Scientist: The target is a DUF1566 domain-containing protein: MPIKSRKLQLDNVTGLIWEVKTADGGLRDQNNTYSWYNPDPATNGGSAGFLNFGVCTGGISCDTDGYVQAVNAQGLCGAADWRMPDPRELLSIVSNDRVSTIDLVYFPNSPAGSFVWSSSPYAGYSNAAWAVNFYDGSVNGYGKGGGVSVRLVRGGQ

The starting nanobody, numbered sequentially along its chain, is: EVQLQASGGGLVQAGGSLRLSCAASGRTSDIYVMAWFRQAPGKEREFVTAIRWKAGATSYTDSVKGRFTISRDNAKNTVYLEMNSLKPEDTAVYYCATVLKDNRWFGPSPDDFDYWGQGTQVTVSS

In silico complex, binder last:
Amino acid sequence: MPIKSRKLQLDNVTGLIWEVKTADGGLRDQNNTYSWYNPDPATNGGSAGFLNFGVCTGGISCDTDGYVQAVNAQGLCGAADWRMPDPRELLSIVSNDRVSTIDLVYFPNSPAGSFVWSSSPYAGYSNAAWAVNFYDGSVNGYGKGGGVSVRLVRGGQ
Amino acid sequence: EVQLQASGGGLVQAGGSLRLSCAASGRTSDIYVMAWFRQAPGKEREFVTAIRWKAGATSYTDSVKGRFTISRDNAKNTVYLEMNSLKPEDTAVYYCATVLKDNRWFGPSPDDFDYWGQGTQVTVSS
């Protein structure tokens, strides 16, 4: 499953297609952070979260909703159905044999020890959502106002 | 161990402007986020806007977006709220609040904020 300067990575085991981050200071740069925001009350767990409270480039709303919409509007790899991964999907790309717990051959531009947002609100506290810590592979609740990384996914639902 | 002092409230006609200030003192090196909340009579205290202390990123509730601007002066440990195009619906006691660096659980709820200033009354007449 080769990875080069590509924009996506197919996982042949799960059938998921993953976004590959960049290091170019653009929209999908590895260092951009996003607050958790989901305006849909059916799926946000009771709080939409923080609008535009991340630190990001590309002239977008620096939150999870804004990033998903911007990537889809750009048509990354010809697709417009990119979405936030759930915690189980994020865990499928965790590697325990790495310093950063993510395989940099397949996922270049992945800062060590970064948290990555999931789509899932935290069940016990409406102002939090689940994130995966790629330093140790743990799944934690994290306040929706926090600035956290995002890696989008397609397929597999 | 952070004290917050809000000021600048007053009475203004609809369409007018006000500038609120909130000065922080005490252990200010740990400030992560400064925010404004407001509470209208008989209502819950609600989030208005926030700014990240170092990064400068800002967030606004929808009803004030485009009319209110939050800013900070790190040298004075002070946050400001510029309120323009004021409406009667903006009438409330305005509170500043802060989140310290170790609070990773914060969201826009009043319960998530560590320290609070005294309120300052803003009244917008129609």

Colleague: All structures and binding effects here are predictions, with no binder made or measured.

Scientist: What does the first step, S59R/R104F/D112K, do to the nanobody?

Colleague: Predicted binding is much weaker. Originally, CDR2's Ser59 hydrogen-bonds to the target's Leu51 backbone. In CDR3, Arg104 rests against target Tyr142, and Asp112 hydrogen-bonds to target Tyr125 and Asn127. The variant has no reliable modelled pose, and this step cannot separate the three replacements.

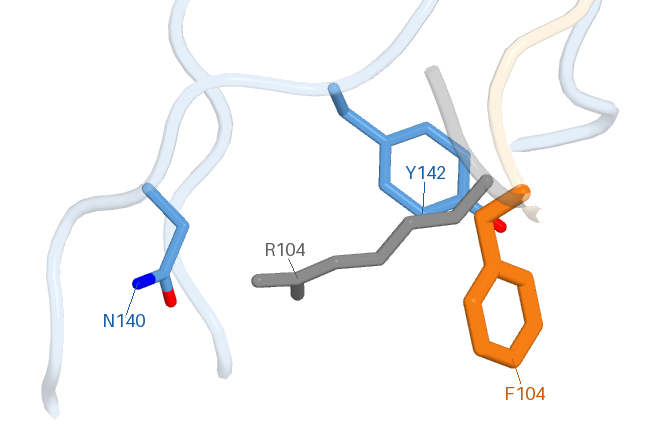
R104F overlaid on the earlier pose, with the old side chain gray, the new one orange, and target Asn140 and Tyr142 blue. The close-ups each come from a single predicted structure, whose polar contacts are dashed; the description keeps to bonds found in a majority of the models.

Scientist: What about R52I in CDR2?

Colleague: It gives much weaker predicted binding than the start. The binder's Arg52 lies against target Phe53 and hydrogen-bonds to the backbones of target Phe53 and Gly145. Isoleucine is shorter and its side chain cannot donate hydrogen bonds, which may be why no convincing complex emerges.

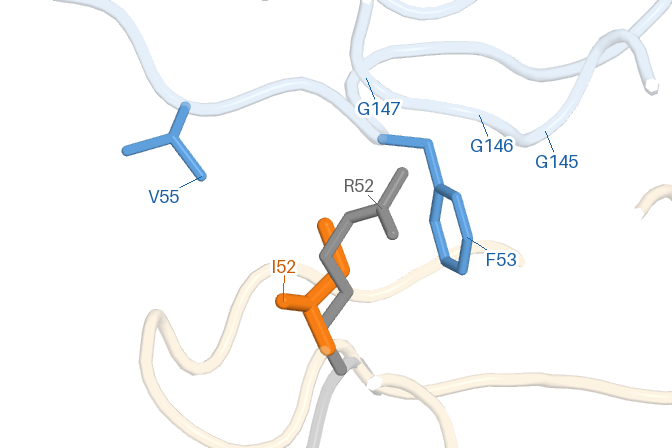
R52I beside target Phe53, Val55 and Gly145 to Gly147.

Scientist: And G107Q in CDR3?

Colleague: Binding is predicted to be far weaker, with the nanobody's placement uncertain. Its Gly107 only grazes target Phe50, Asn127 and Gly145. Glycine may matter here because it takes little room, or because it allows a backbone turn that other residues resist.

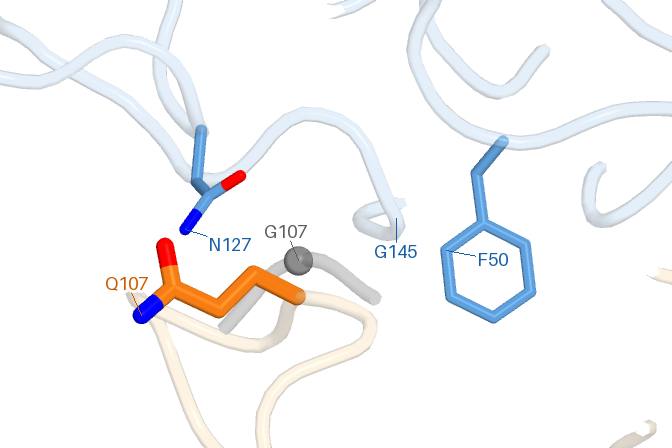
G107Q near target Phe50, Asn127 and Gly145.

Scientist: How does S59R fare alone?

Colleague: Even alone, it makes predicted binding much weaker. The binder's Ser59 tucks against target Phe50 and Phe53 while bonding to the Leu51 backbone. A long, charged arginine probably cannot fit the same way, though there is no dependable pose to confirm that.

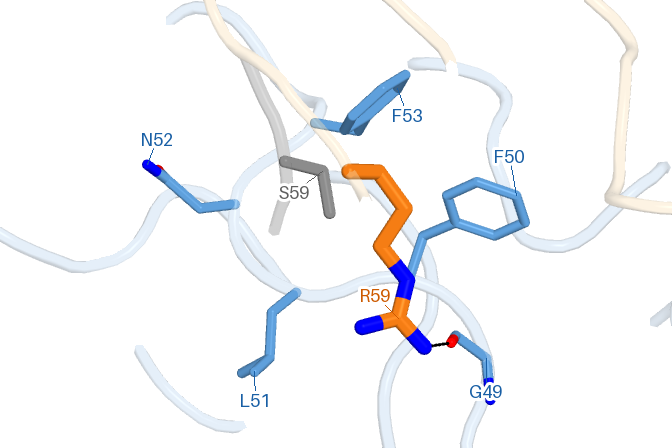
S59R beside the target loop from Gly49 to Phe53.

Scientist: What happens with P108F in CDR3?

Colleague: Computed binding is far weaker, and the complex becomes uncertain. The binder's Pro108 sits against target Phe50. Phenylalanine could in principle stack on that ring, but the compact proline may fit better and help hold the loop's shape.

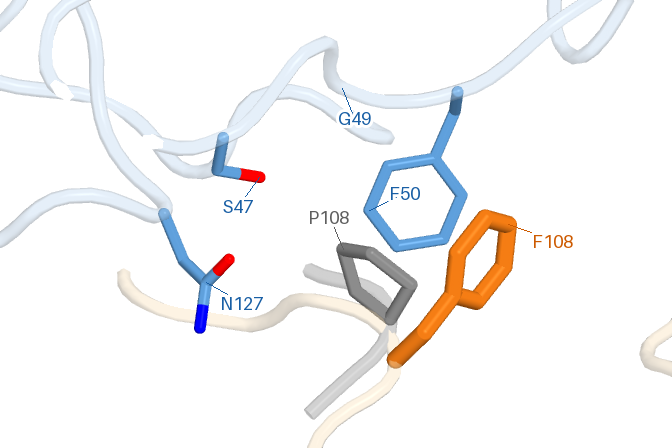
P108F with target Ser47, Gly49, Phe50 and Asn127.

Scientist: How about R52I/T58N/W105S?

Colleague: The prediction is much weaker binding, without a trustworthy pose. In the starting design, CDR2's Thr58 only skims the target, while CDR3's Trp105 lies against target Tyr122, Tyr125, Ala128 and Gly141. R52I is damaging by itself, so this says little about the other two replacements.

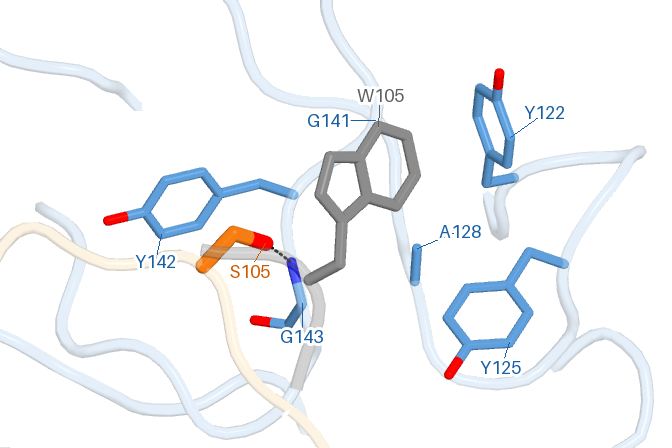
W105S among target Tyr122, Tyr125, Ala128 and Gly141 to Gly143.

Scientist: What do the CDR2 replacements A50V/T58D do?

Colleague: They leave predicted binding far weaker than the start, which remains the current lead. The binder's Ala50 fits against target Phe50 and Phe53, so valine may crowd those rings. A new negative charge at the edge of the interface could also contribute, and no reliable structure distinguishes these possibilities.

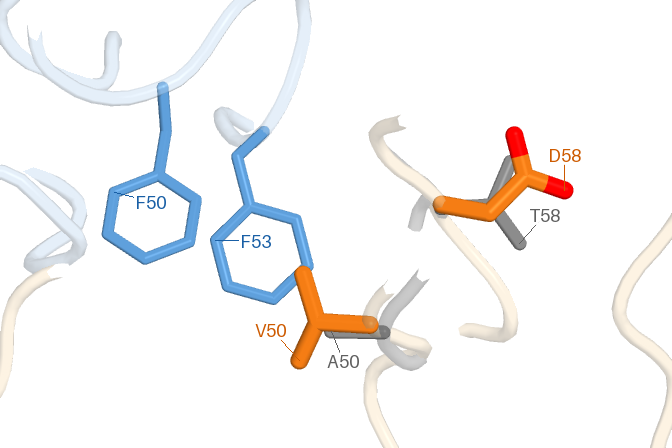
A50V/T58D with target Phe50 and Phe53.

Scientist: And W105S/S109L, both in CDR3?

Colleague: Predicted binding is much stronger, and this becomes the current lead. Ser105 gives up tryptophan's broad contacts, instead touching target Tyr142 and hydrogen-bonding to the target's Gly143 backbone. Leu109 settles against target Asn127, which serine hardly reaches. Elsewhere, binder Lys65 meets target Leu51, while binder Arg104 loses its hold on target Tyr142 and Gly143. The loop seems to reseat, but neither replacement can take sole credit.

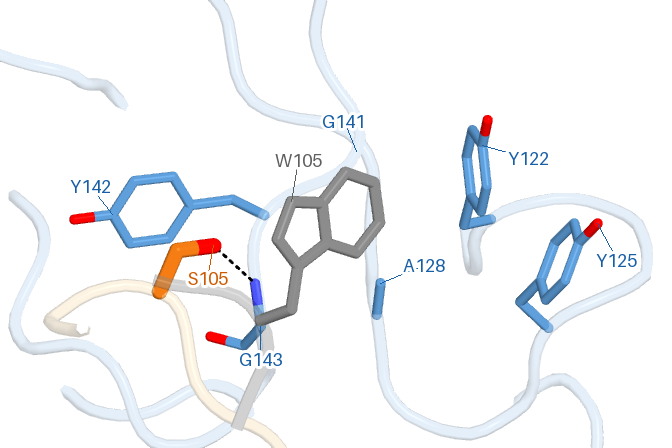
W105S shown with target Tyr122, Tyr125, Ala128, Tyr142 and Gly143.

Scientist: From that lead, what does S105H/L109T give?

Colleague: Much weaker predicted binding. His105 still touches target Tyr142 but lacks the bond to Gly143, and the shorter Thr109 scarcely reaches target Asn127. The binder's Phe106 also loses a backbone hydrogen bond with target Lys144. Gains elsewhere, including a bond from binder Asp112 to target Tyr125, apparently do not compensate.

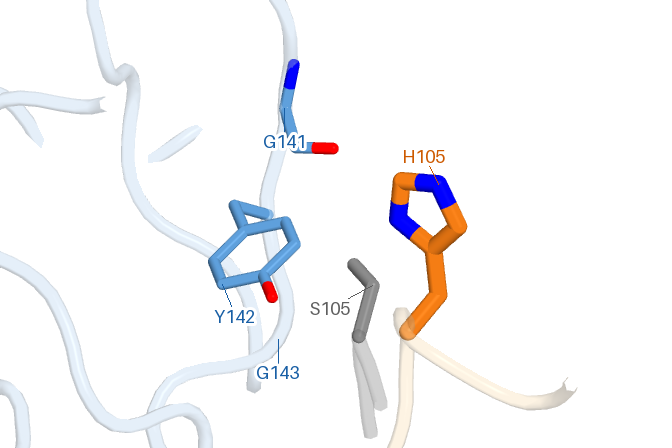
S105H beside target Gly141, Tyr142 and Gly143.

Scientist: What is the effect of D112G in CDR3?

Colleague: Binding is predicted to be stronger, so Gly112 joins the current lead. Aspartate's hydrogen bond to target Asn127 disappears, but binder Ala50 and Ser59 regain contact with target Phe50, and binder Arg104 recovers its backbone bond with target Gly143. The binder's Ser105 shifts from target Tyr142 and Gly143 to Tyr125. Removing the side chain may let the rest of the interface settle better.

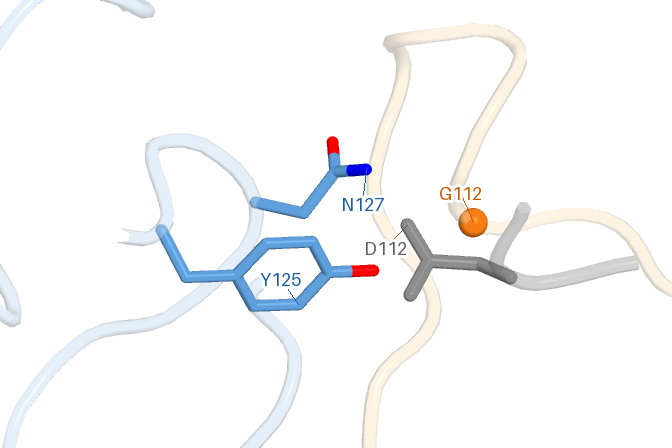
D112G near target Tyr125 and Asn127.

Scientist: How does S105P/G107R/G112Q compare?

Colleague: Its predicted binding is far weaker, and no clear pose emerges. In the current lead, the backbone of Ser105 hydrogen-bonds to target Tyr125, which proline could disrupt by restricting the backbone and removing its amide hydrogen. Both glycines make only glancing contact, but arginine at 107 may repeat the problem seen with glutamine there.

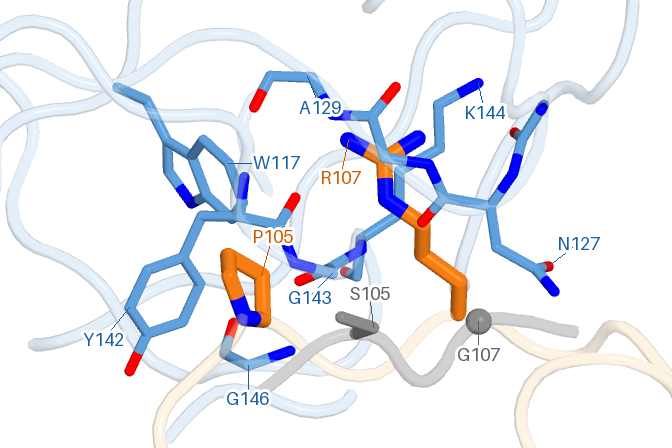
S105P/G107R overlaid on the earlier pose, near target Trp117, Asn127, Tyr142 and Lys144.

Scientist: What about Y32D/S105F/F106Y, spanning CDR1 and CDR3?

Colleague: Stronger predicted binding makes this the current lead. Tyr106 keeps phenylalanine's contacts with target Phe50, Phe53, Lys144 and Gly145, and adds a hydrogen bond to the Gly145 backbone, presumably through its hydroxyl. Phe105 retains the backbone bond to target Tyr125 and now leans on Gly141, while binder Arg104 returns to target Tyr142. Binder position 32 makes no lasting contact before or after. The added bond is a plausible contributor, but no replacement is isolated.

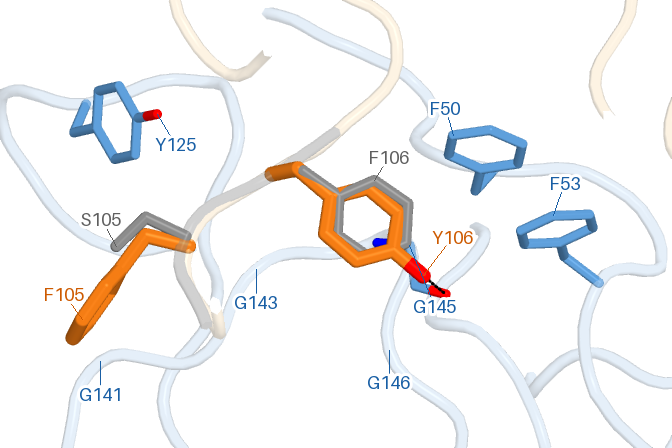
S105F/F106Y with target Phe50, Phe53, Tyr125, Gly141 and Gly145.

Scientist: What follows from T58I/Y106W?

Colleague: Predicted binding is weaker. Trp106 preserves the aromatic packing and backbone pairing but loses tyrosine's additional bond to target Gly145. Ile58, like threonine, only brushes target Asn52 and Phe53. That fits a useful role for the hydroxyl, although T58I may share responsibility.

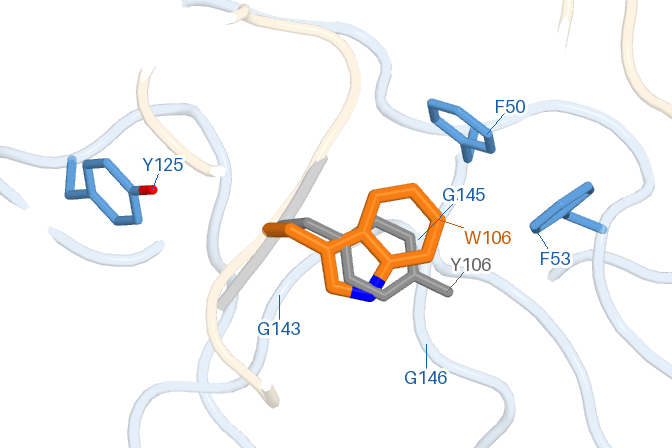
Y106W among target Phe50, Phe53, Tyr125 and Gly145.

Scientist: And G107H/L109R/G112F in CDR3?

Colleague: Modelled binding is much weaker, with no dependable placement on the target. The current lead's Leu109 rests on target Asn127 and bonds to it through its own backbone. This step puts a charge there and rings in place of both lightly contacting glycines, so crowding or a changed loop shape seems plausible.

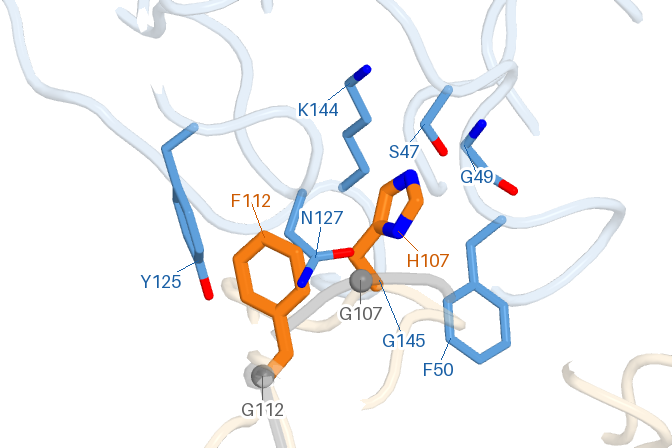
G107H/G112F overlaid on the earlier pose, near target Phe50, Tyr125, Asn127 and Gly145.

Scientist: Where does A57S/S59L/L109I land?

Colleague: At far weaker predicted binding, with an uncertain complex. CDR2's Ala57 only skirts target Phe53 to Val55, and isoleucine at 109 changes the branching beside target Asn127. Leucine at 59 replaces a small polar residue against target Phe50 and Phe53. Given S59R, that is a reasonable suspect, though unproven.

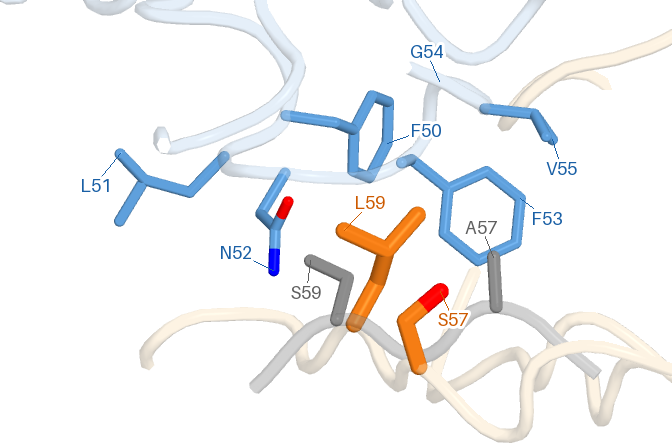
A57S/S59L along the target loop from Phe50 to Val55.

Scientist: What does V33L/F105Y/D111T do?

Colleague: It makes predicted binding weaker. In CDR1, Leu33 touches target Phe53 as valine does, and in CDR3, Thr111 keeps aspartate's hydrogen bond to target Asn127. Tyr105 retains the backbone bond to target Tyr125 but loses contact with Gly141. That loss may matter, but the contacts do not settle the cause.

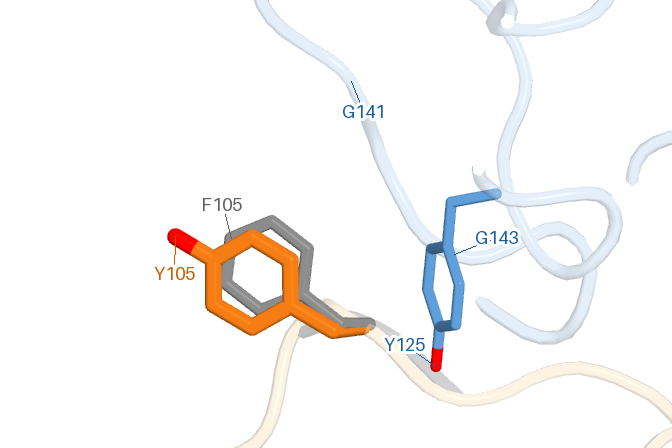
F105Y beside target Tyr125, Gly141 and Gly143.

Scientist: Which design is best overall?

Colleague: The one carrying Y32D/W105F/F106Y/S109L/D112G relative to the start. Its predicted binding is much stronger, and its interface is modelled with confidence. Its sequence is: EVQLQASGGGLVQAGGSLRLSCAASGRTSDIDVMAWFRQAPGKEREFVTAIRWKAGATSYTDSVKGRFTISRDNAKNTVYLEMNSLKPEDTAVYYCATVLKDNRFYGPLPDGFDYWGQGTQVTVSS

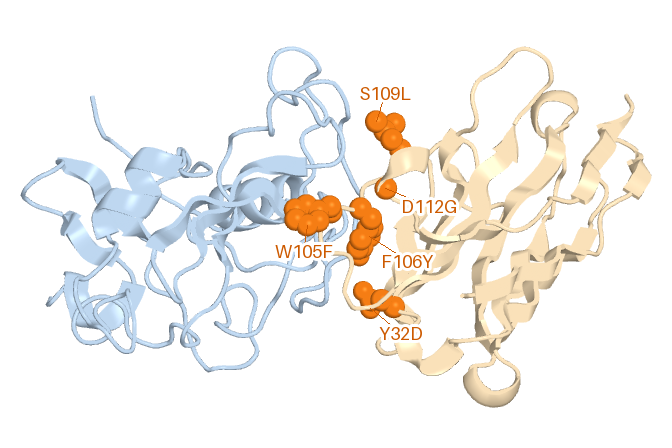
The final complex, with the target pale blue, the binder pale orange, and side chains that differ from the start as orange spheres.

Scientist: So what does this target want from a binder?

Colleague: The predictions favor a close fit around the target's loop residues Phe50 and Phe53, supplied by binder Val33, framework Phe47, Ala50, Arg52, Ser59, Tyr106 and Pro108. They favor small side chains at 59 and probably 50, with arginine at 52 and tyrosine at 106 offering hydrogen bonds to the target's backbone.

Along CDR3, the preferred design uses the backbone of residues 104 to 106 to bond with target Tyr125 and Gly143 to Gly145. Serine and phenylalanine both appear at 105 in improved designs. Binder Leu109 and Asp111 engage target Asn127, and glycine is favored over aspartate at 112.

The clearest things to avoid are R52I, S59R, G107Q and P108F, each enough alone to make predicted binding much weaker. Every variant that replaces the binder's Gly107 fares badly, so light contact should not be mistaken for spare room.